# Substitutions in an antibody against a Mu-like prophage DNA circulation protein

Our target was a Mu-like prophage DNA circulation protein from Pseudomonadota, possibly just one domain of it: MTTPNTGFYTAAHNTAEQLRNKAHKLTQLALAAINRKPPLMVREVPITGTIQQIAHEFYGDYKRADELLRLNPQIRYPNLIERGEWLNSYVK

Our starting binder was this antibody Fv: VH: EVQLVESGGGLVQPGGSLRLSCAASGFTISNYFMHWVRQAPGKGLEWVASILPSIDHTSYADSVKGRFTISADTSKNTAYLQMNSLRAEDTAVYYCARTEQDRDVGATLLLFYWGQGTLVTVSS VL: DIQMTQSPSSLSASVGDRVTITCRASQSISSFLAWYQQKPGKAPKLLIYSATSLQSGVPSRFSGSRSGTDFTLTISSLQPEDFATYYCQQGLIDPLTFGQGTKVEIK

A model of the two together, with the target as the first chain:
Amino acid sequence: MTTPNTGFYTAAHNTAEQLRNKAHKLTQLALAAINRKPPLMVREVPITGTIQQIAHEFYGDYKRADELLRLNPQIRYPNLIERGEWLNSYVK
Amino acid sequence: EVQLVESGGGLVQPGGSLRLSCAASGFTISNYFMHWVRQAPGKGLEWVASILPSIDHTSYADSVKGRFTISADTSKNTAYLQMNSLRAEDTAVYYCARTEQDRDVGATLLLFYWGQGTLVTVSS
Amino acid sequence: DIQMTQSPSSLSASVGDRVTITCRASQSISSFLAWYQQKPGKAPKLLIYSATSLQSGVPSRFSGSRSGTDFTLTISSLQPEDFATYYCQQGLIDPLTFGQGTKVEIK
């Protein structure tokens, strides 16, 4: 049987350890969320045009054209991508 | 001919680590999405991770994030899965698989080629 | 995440029978569905891609079809080598997801 003082210190230690473990897990989850690459999805090309035009159609941001091109090594002619083709893209 | 050969499986205790390799031949892995898919004994298929080596794009299933790392060494034409903090539920046959990127198929996340698999057993 | 619900979980059939396996996606996946065959102790093998396209080297008795989010694999005349488990997989969006499988046993 532990003394009353020993029992209190053990309970306080266990509580503090649980809090430290929770703080560590929350930090790892936050880092994972910050560093997580976006999910991939396949999108249909809605207009015939340049990779910049397609990036604008997909994301509202033509500056993401290089990103989109790099996800699609099969593209031979970035200046002429046909409507109806399917491209790898990020969800957002 | 496209071939994928996995290796590195074995018996490991919970909390342990293993590194799986997927040696590719018949193509250069740099411009293809490479994937790891696992199958627990008597169970179905579960996607684990993907990489596009040319840009080092990686993605992971929620069940393995923070514990597993997919990587590739294009000079050895090999993909890797570093598995840390292993758990009993990670016990499975691990398959390497590849999509199509340069065919009339177009972009897709469907898995066209599969290796033979390597068994990972996580047990006390 | 897109869930793939496959039915039946298992079936028994005789050589020569027409066999139908279905897979339902929880939301639209367009035609981005594959069918795989897996024999005991072996890796999955691609049969059908893009819902209806037969992979090279796969016998013509295998075919795939789509109606909305419902997909069907048909084996027109079951052969002894078709004893296997069959899986569907959606390839539209991460995470890649599979049906739970259909085990086909030959009587």

All the structures and binding effects here were computed, and none was measured. Antibody residues carry H: or L: for the heavy or light chain and are numbered sequentially along each chain; target residues have no prefix.

The site had two neighboring parts. The heavy chain's second loop, CDR-H2, covered helical R70 and L71 and loop residue P73. Beside them lay two target strands, with CDR-L3 hydrogen-bonded to the backbone of L40 and V42, and CDR-H3 to that of W86. Each mutant was built on and compared with the incumbent, the best design so far.

## L to Y at position H:52

We began in CDR-H2, where H:L52 rested against L71 and P73. The mutant ranked far worse. Tyrosine kept L71 and hydrogen-bonded to the R70 backbone, but both it and H:N31 lost P73. New hydrogen bonds, including two nearby, apparently could not replace the nonpolar fit.

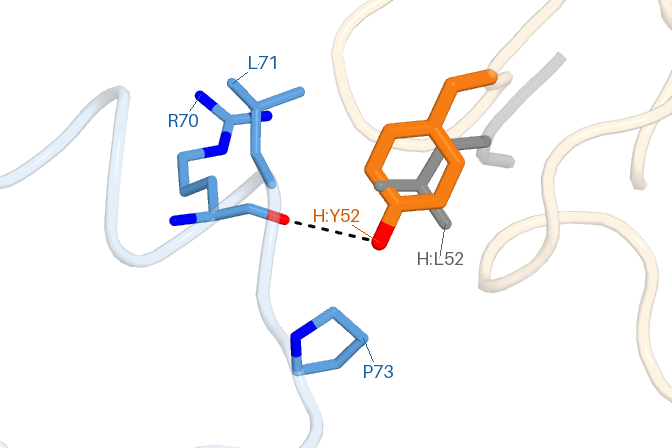
L to Y at H:52 beside R70, L71 and P73, with the old side chain gray, the new one orange and target residues blue. These views use one predicted model apiece and draw its polar contacts as dashes; the text goes by what most predictions agree on, which may be fewer bonds.

## L to P at position H:52

The same leucine, spanning L71 and P73, next became proline. The calculation disfavored it. Proline only grazed L71, and although H:D56 gained a salt bridge to R70, H:H57 lost its contacts with L40 and Y90. Both substitutions suggested that leucine's shape suited this spot.

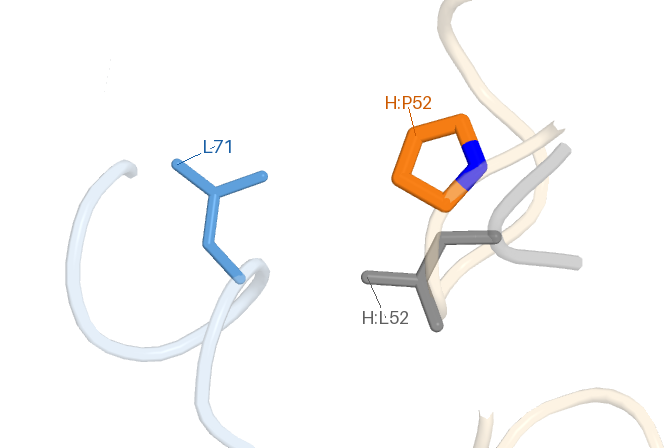
L to P at H:52 near L71, with the old binder laid onto the new pose.

## A to N at position H:107

In CDR-H3, H:A107 made a backbone-to-backbone hydrogen bond with W86 and touched L87 and N88. Asparagine was predicted to be deleterious. It hydrogen-bonded to Q74 and the W86 backbone, but the backbone pairing and N88 contact disappeared. A small side chain probably let the backbones meet.

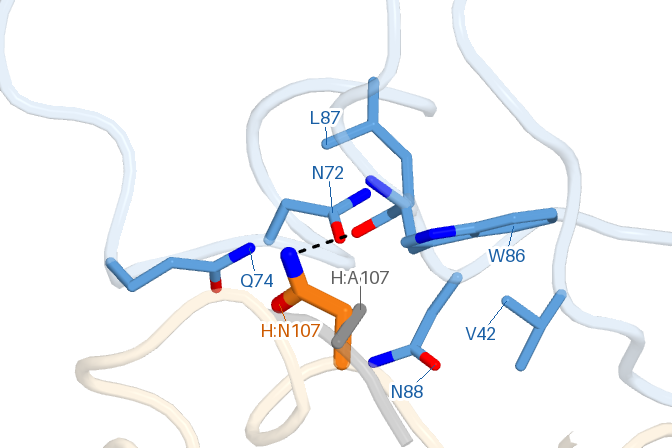
A to N at H:107 among V42, N72, Q74, W86, L87 and N88.

## H to W at position H:57

Back in CDR-H2, H:H57 leaned on L40 and Y90 and hydrogen-bonded to the latter. Tryptophan ranked far worse. The complex could not be modelled reliably, so we could only suspect that the larger ring did not fit.

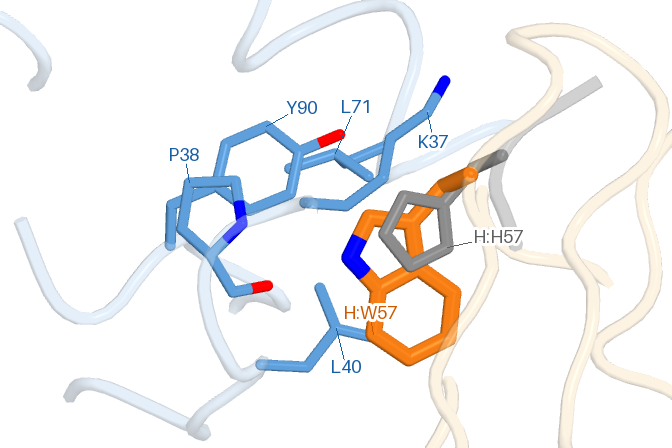
H to W at H:57 near K37, L40, L71 and Y90, with the mutant laid onto the incumbent's pose.

## I to M at position L:93

In CDR-L3, L:I93 lay against M41 and V91. Methionine was predicted to be neutral. It kept only M41, suggesting that the V91 contact was dispensable.

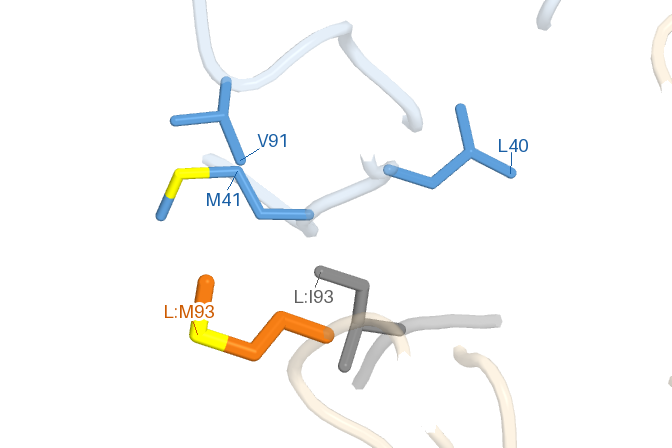
I to M at L:93 beside L40, M41 and V91.

## I to F at position L:93

We then saw phenylalanine replace that isoleucine against M41 and V91. This mutant ranked worse. Like methionine, it kept only M41, but neighboring L:D94 also lost a hydrogen bond to the L40 backbone. The rigid ring may have disturbed the loop where a flexible chain could adapt.

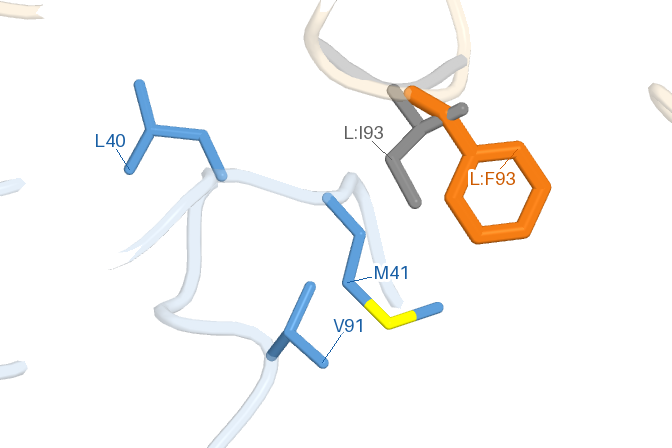
I to F at L:93 beside L40, M41 and V91.

## S to L at position L:30

L:S30, in CDR-L1, just brushed W86. Leucine was disfavored by the calculation. It made fuller contact with W86, H:D56 gained a hydrogen bond to K37, and H:K65 no longer sat near the like-charged R36, while L:L92 lost its packing against V42. These changes did not clearly explain the result.

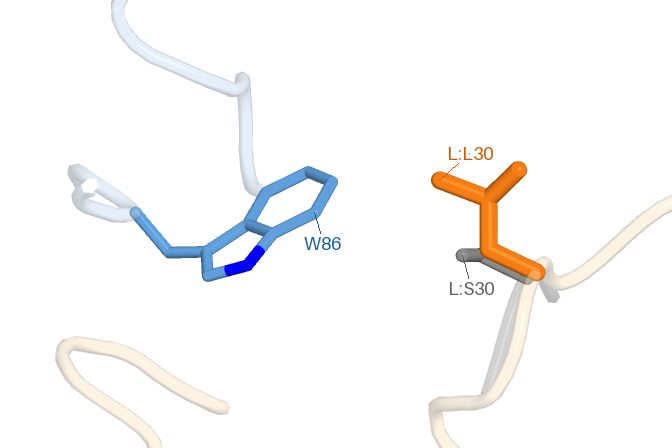
S to L at L:30 beside W86.

## F to P at position L:32

In the same loop, L:F32 covered V42 and W86. Proline was predicted to be beneficial, and this mutant became the incumbent. It kept W86, but both it and L:L92 lost packing against V42. The contacts offered no explanation; perhaps proline steadied the loop or relieved crowding.

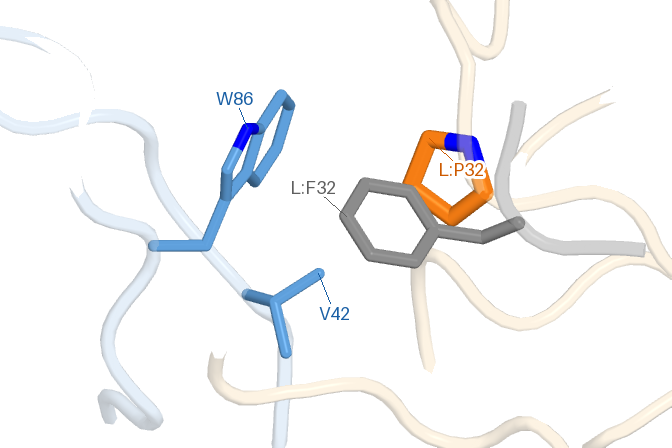
F to P at L:32 beside V42 and W86.

## I to Y at position H:55

H:I55, in CDR-H2, nestled against R70 and L71. With tyrosine, the design ranked far worse. The binder shifted, the ring landed on L29 and A32, and H:A107 lost N88. The original spot probably could not accommodate a large aromatic.

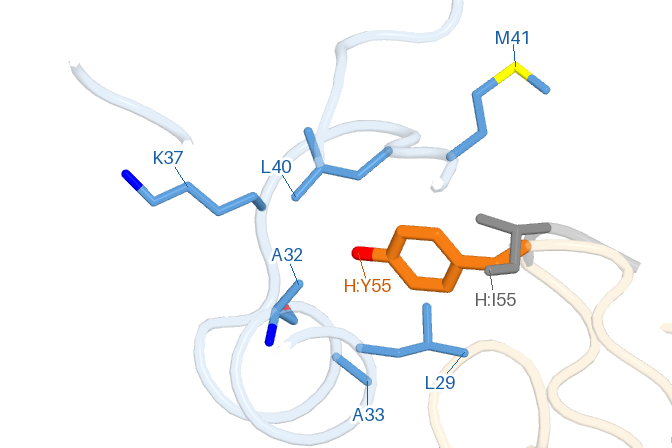
I to Y at H:55 with L29, A32, K37 and L40, the old binder laid onto the new pose.

## G to R at position H:106

H:G106, in CDR-H3, scarcely reached W86. The calculation disfavored arginine. It and H:V105 now lay against W86, but H:A107 lost its backbone bond there and its L87 contact, and H:Q101 left Q74. As at H:107, added bulk seemed to disrupt the backbone pairing.

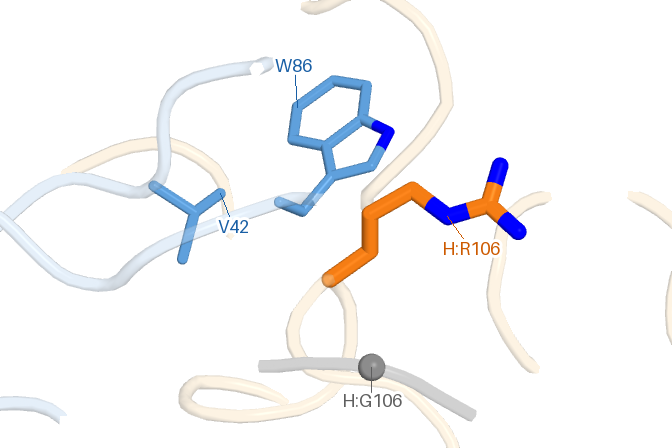
G to R at H:106 near V42 and W86, with the old binder laid onto the new pose.

## Q to P at position H:101

Earlier in that loop, H:Q101 rested on Q74. Proline left the ranking essentially unchanged. It preserved the contact, which apparently did not require an amide.

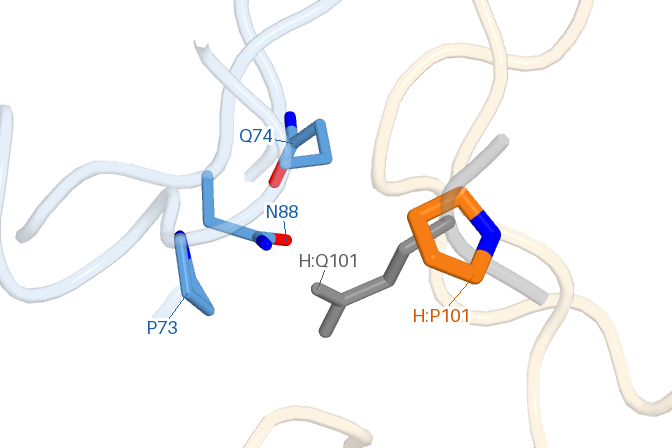
Q to P at H:101 near P73, Q74 and N88.

## L to I at position L:92

In the incumbent's CDR-L3, L:L92 paired its backbone with that of V42. Isoleucine was predicted to be neutral. It kept that bond and added packing against V42, so the backbone probably mattered more than the side chain's branching.

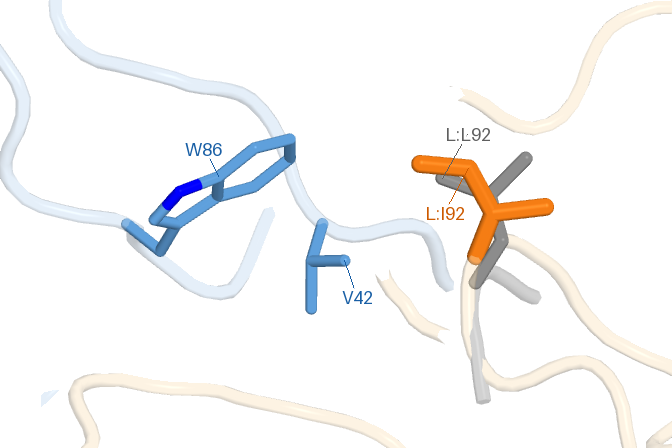
L to I at L:92 beside V42 and W86.

## R to K at position H:103

H:R103, in CDR-H3, had no lasting contact with the target. Lysine ranked about the same. It made none either and conserved the charge, likely leaving the interface undisturbed.

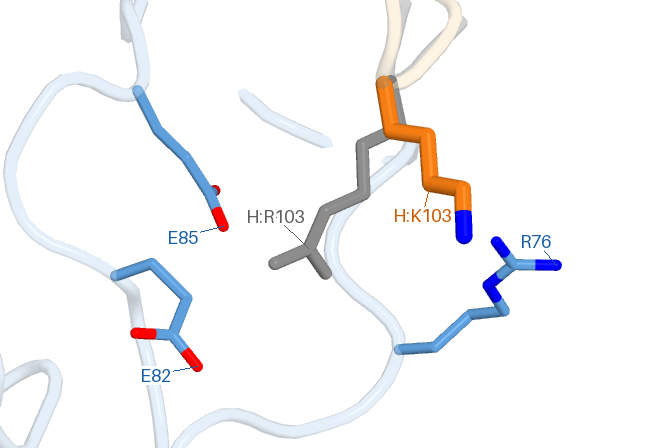
R to K at H:103, shown with R76, E82 and E85.

## N to L at position H:31

In CDR-H1, H:N31 sat against P73. The calculation was indifferent to leucine. It also touched P73, and its greater hydrophobicity seemed to add nothing.

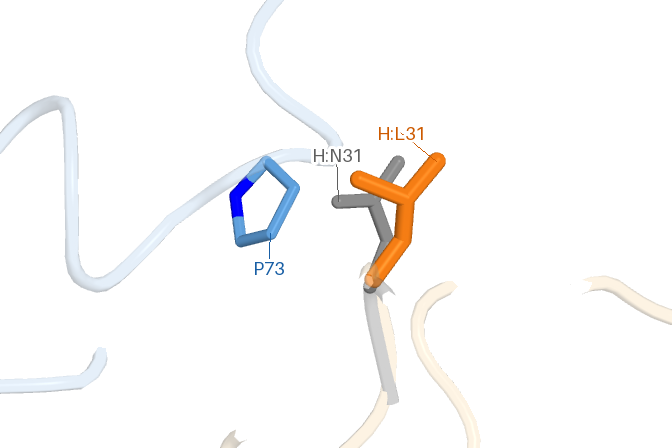
N to L at H:31 beside P73.

## D to Q at position L:94

L:D94, in CDR-L3, touched P39 and L40 and made two hydrogen bonds to the L40 backbone. Glutamine ranked better, giving us a new incumbent. It lost P39 but kept both bonds, while L:L92 gained contact with M41 and H:Q101 hydrogen-bonded to Q74. A neutral amide may have been cheaper to bury than a carboxylate beside this nonpolar strand.

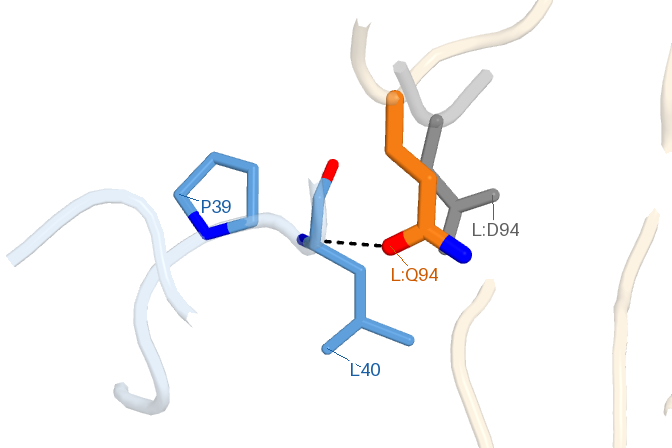
D to Q at L:94 beside P39 and L40.

## N to A at position H:31

We returned to H:N31, still against P73, now with alanine. The substitution was predicted to be neutral. Alanine reached P73 too, suggesting that this contact tolerated varied side chains.

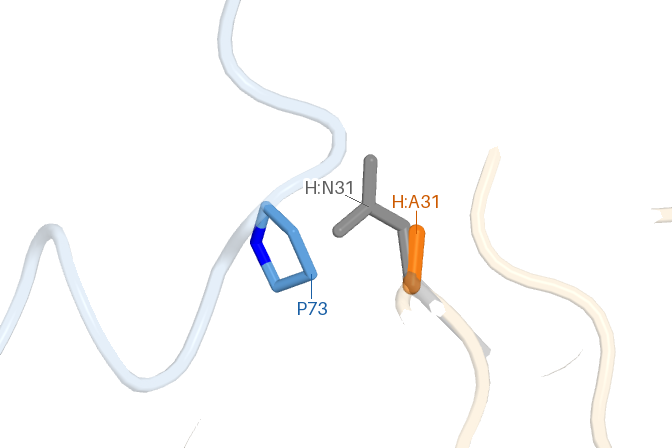
N to A at H:31 beside P73.

## The resulting design and its site

The best design carried F to P at position L:32 and D to Q at position L:94: VH: EVQLVESGGGLVQPGGSLRLSCAASGFTISNYFMHWVRQAPGKGLEWVASILPSIDHTSYADSVKGRFTISADTSKNTAYLQMNSLRAEDTAVYYCARTEQDRDVGATLLLFYWGQGTLVTVSS VL: DIQMTQSPSSLSASVGDRVTITCRASQSISSPLAWYQQKPGKAPKLLIYSATSLQSGVPSRFSGSRSGTDFTLTISSLQPEDFATYYCQQGLIQPLTFGQGTKVEIK

It ranked far better than the start, with a confidently predicted interface in which L:P32 touched V42 as well as W86.

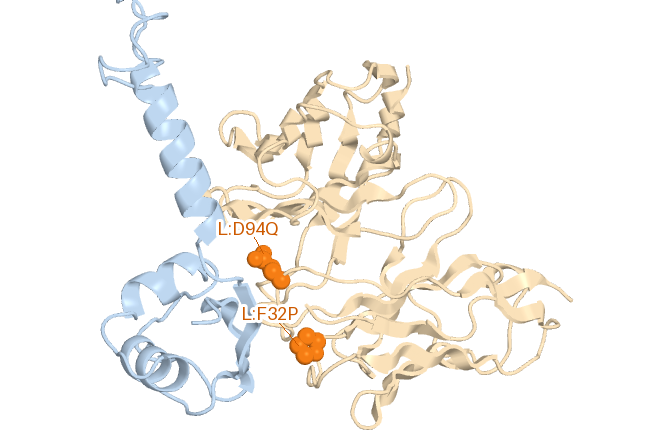
The final complex, with the target pale blue, the binder pale orange and the changed side chains as orange spheres.

So what did this target want? The predictions favored preserving three backbone pairings: L:94 with L40, L:92 with V42, and H:107 with W86. Those went with neutral glutamine at L:94, leucine or isoleucine at L:92, and small residues at H:106 and H:107. Proline was favored over phenylalanine at L:32, and isoleucine or methionine suited L:93 against M41.

In CDR-H2, the calculation preferred leucine at H:52 against L71 and P73, isoleucine at H:55 against R70, and histidine at H:57 bonded to Y90. H:31, H:101 and H:103 tolerated the substitutions tried. Above all, the predictions argued against larger aromatics at H:52, H:55 and H:57, and also against proline at H:52, phenylalanine at L:93, and extra bulk near W86 at L:30, H:106 or H:107.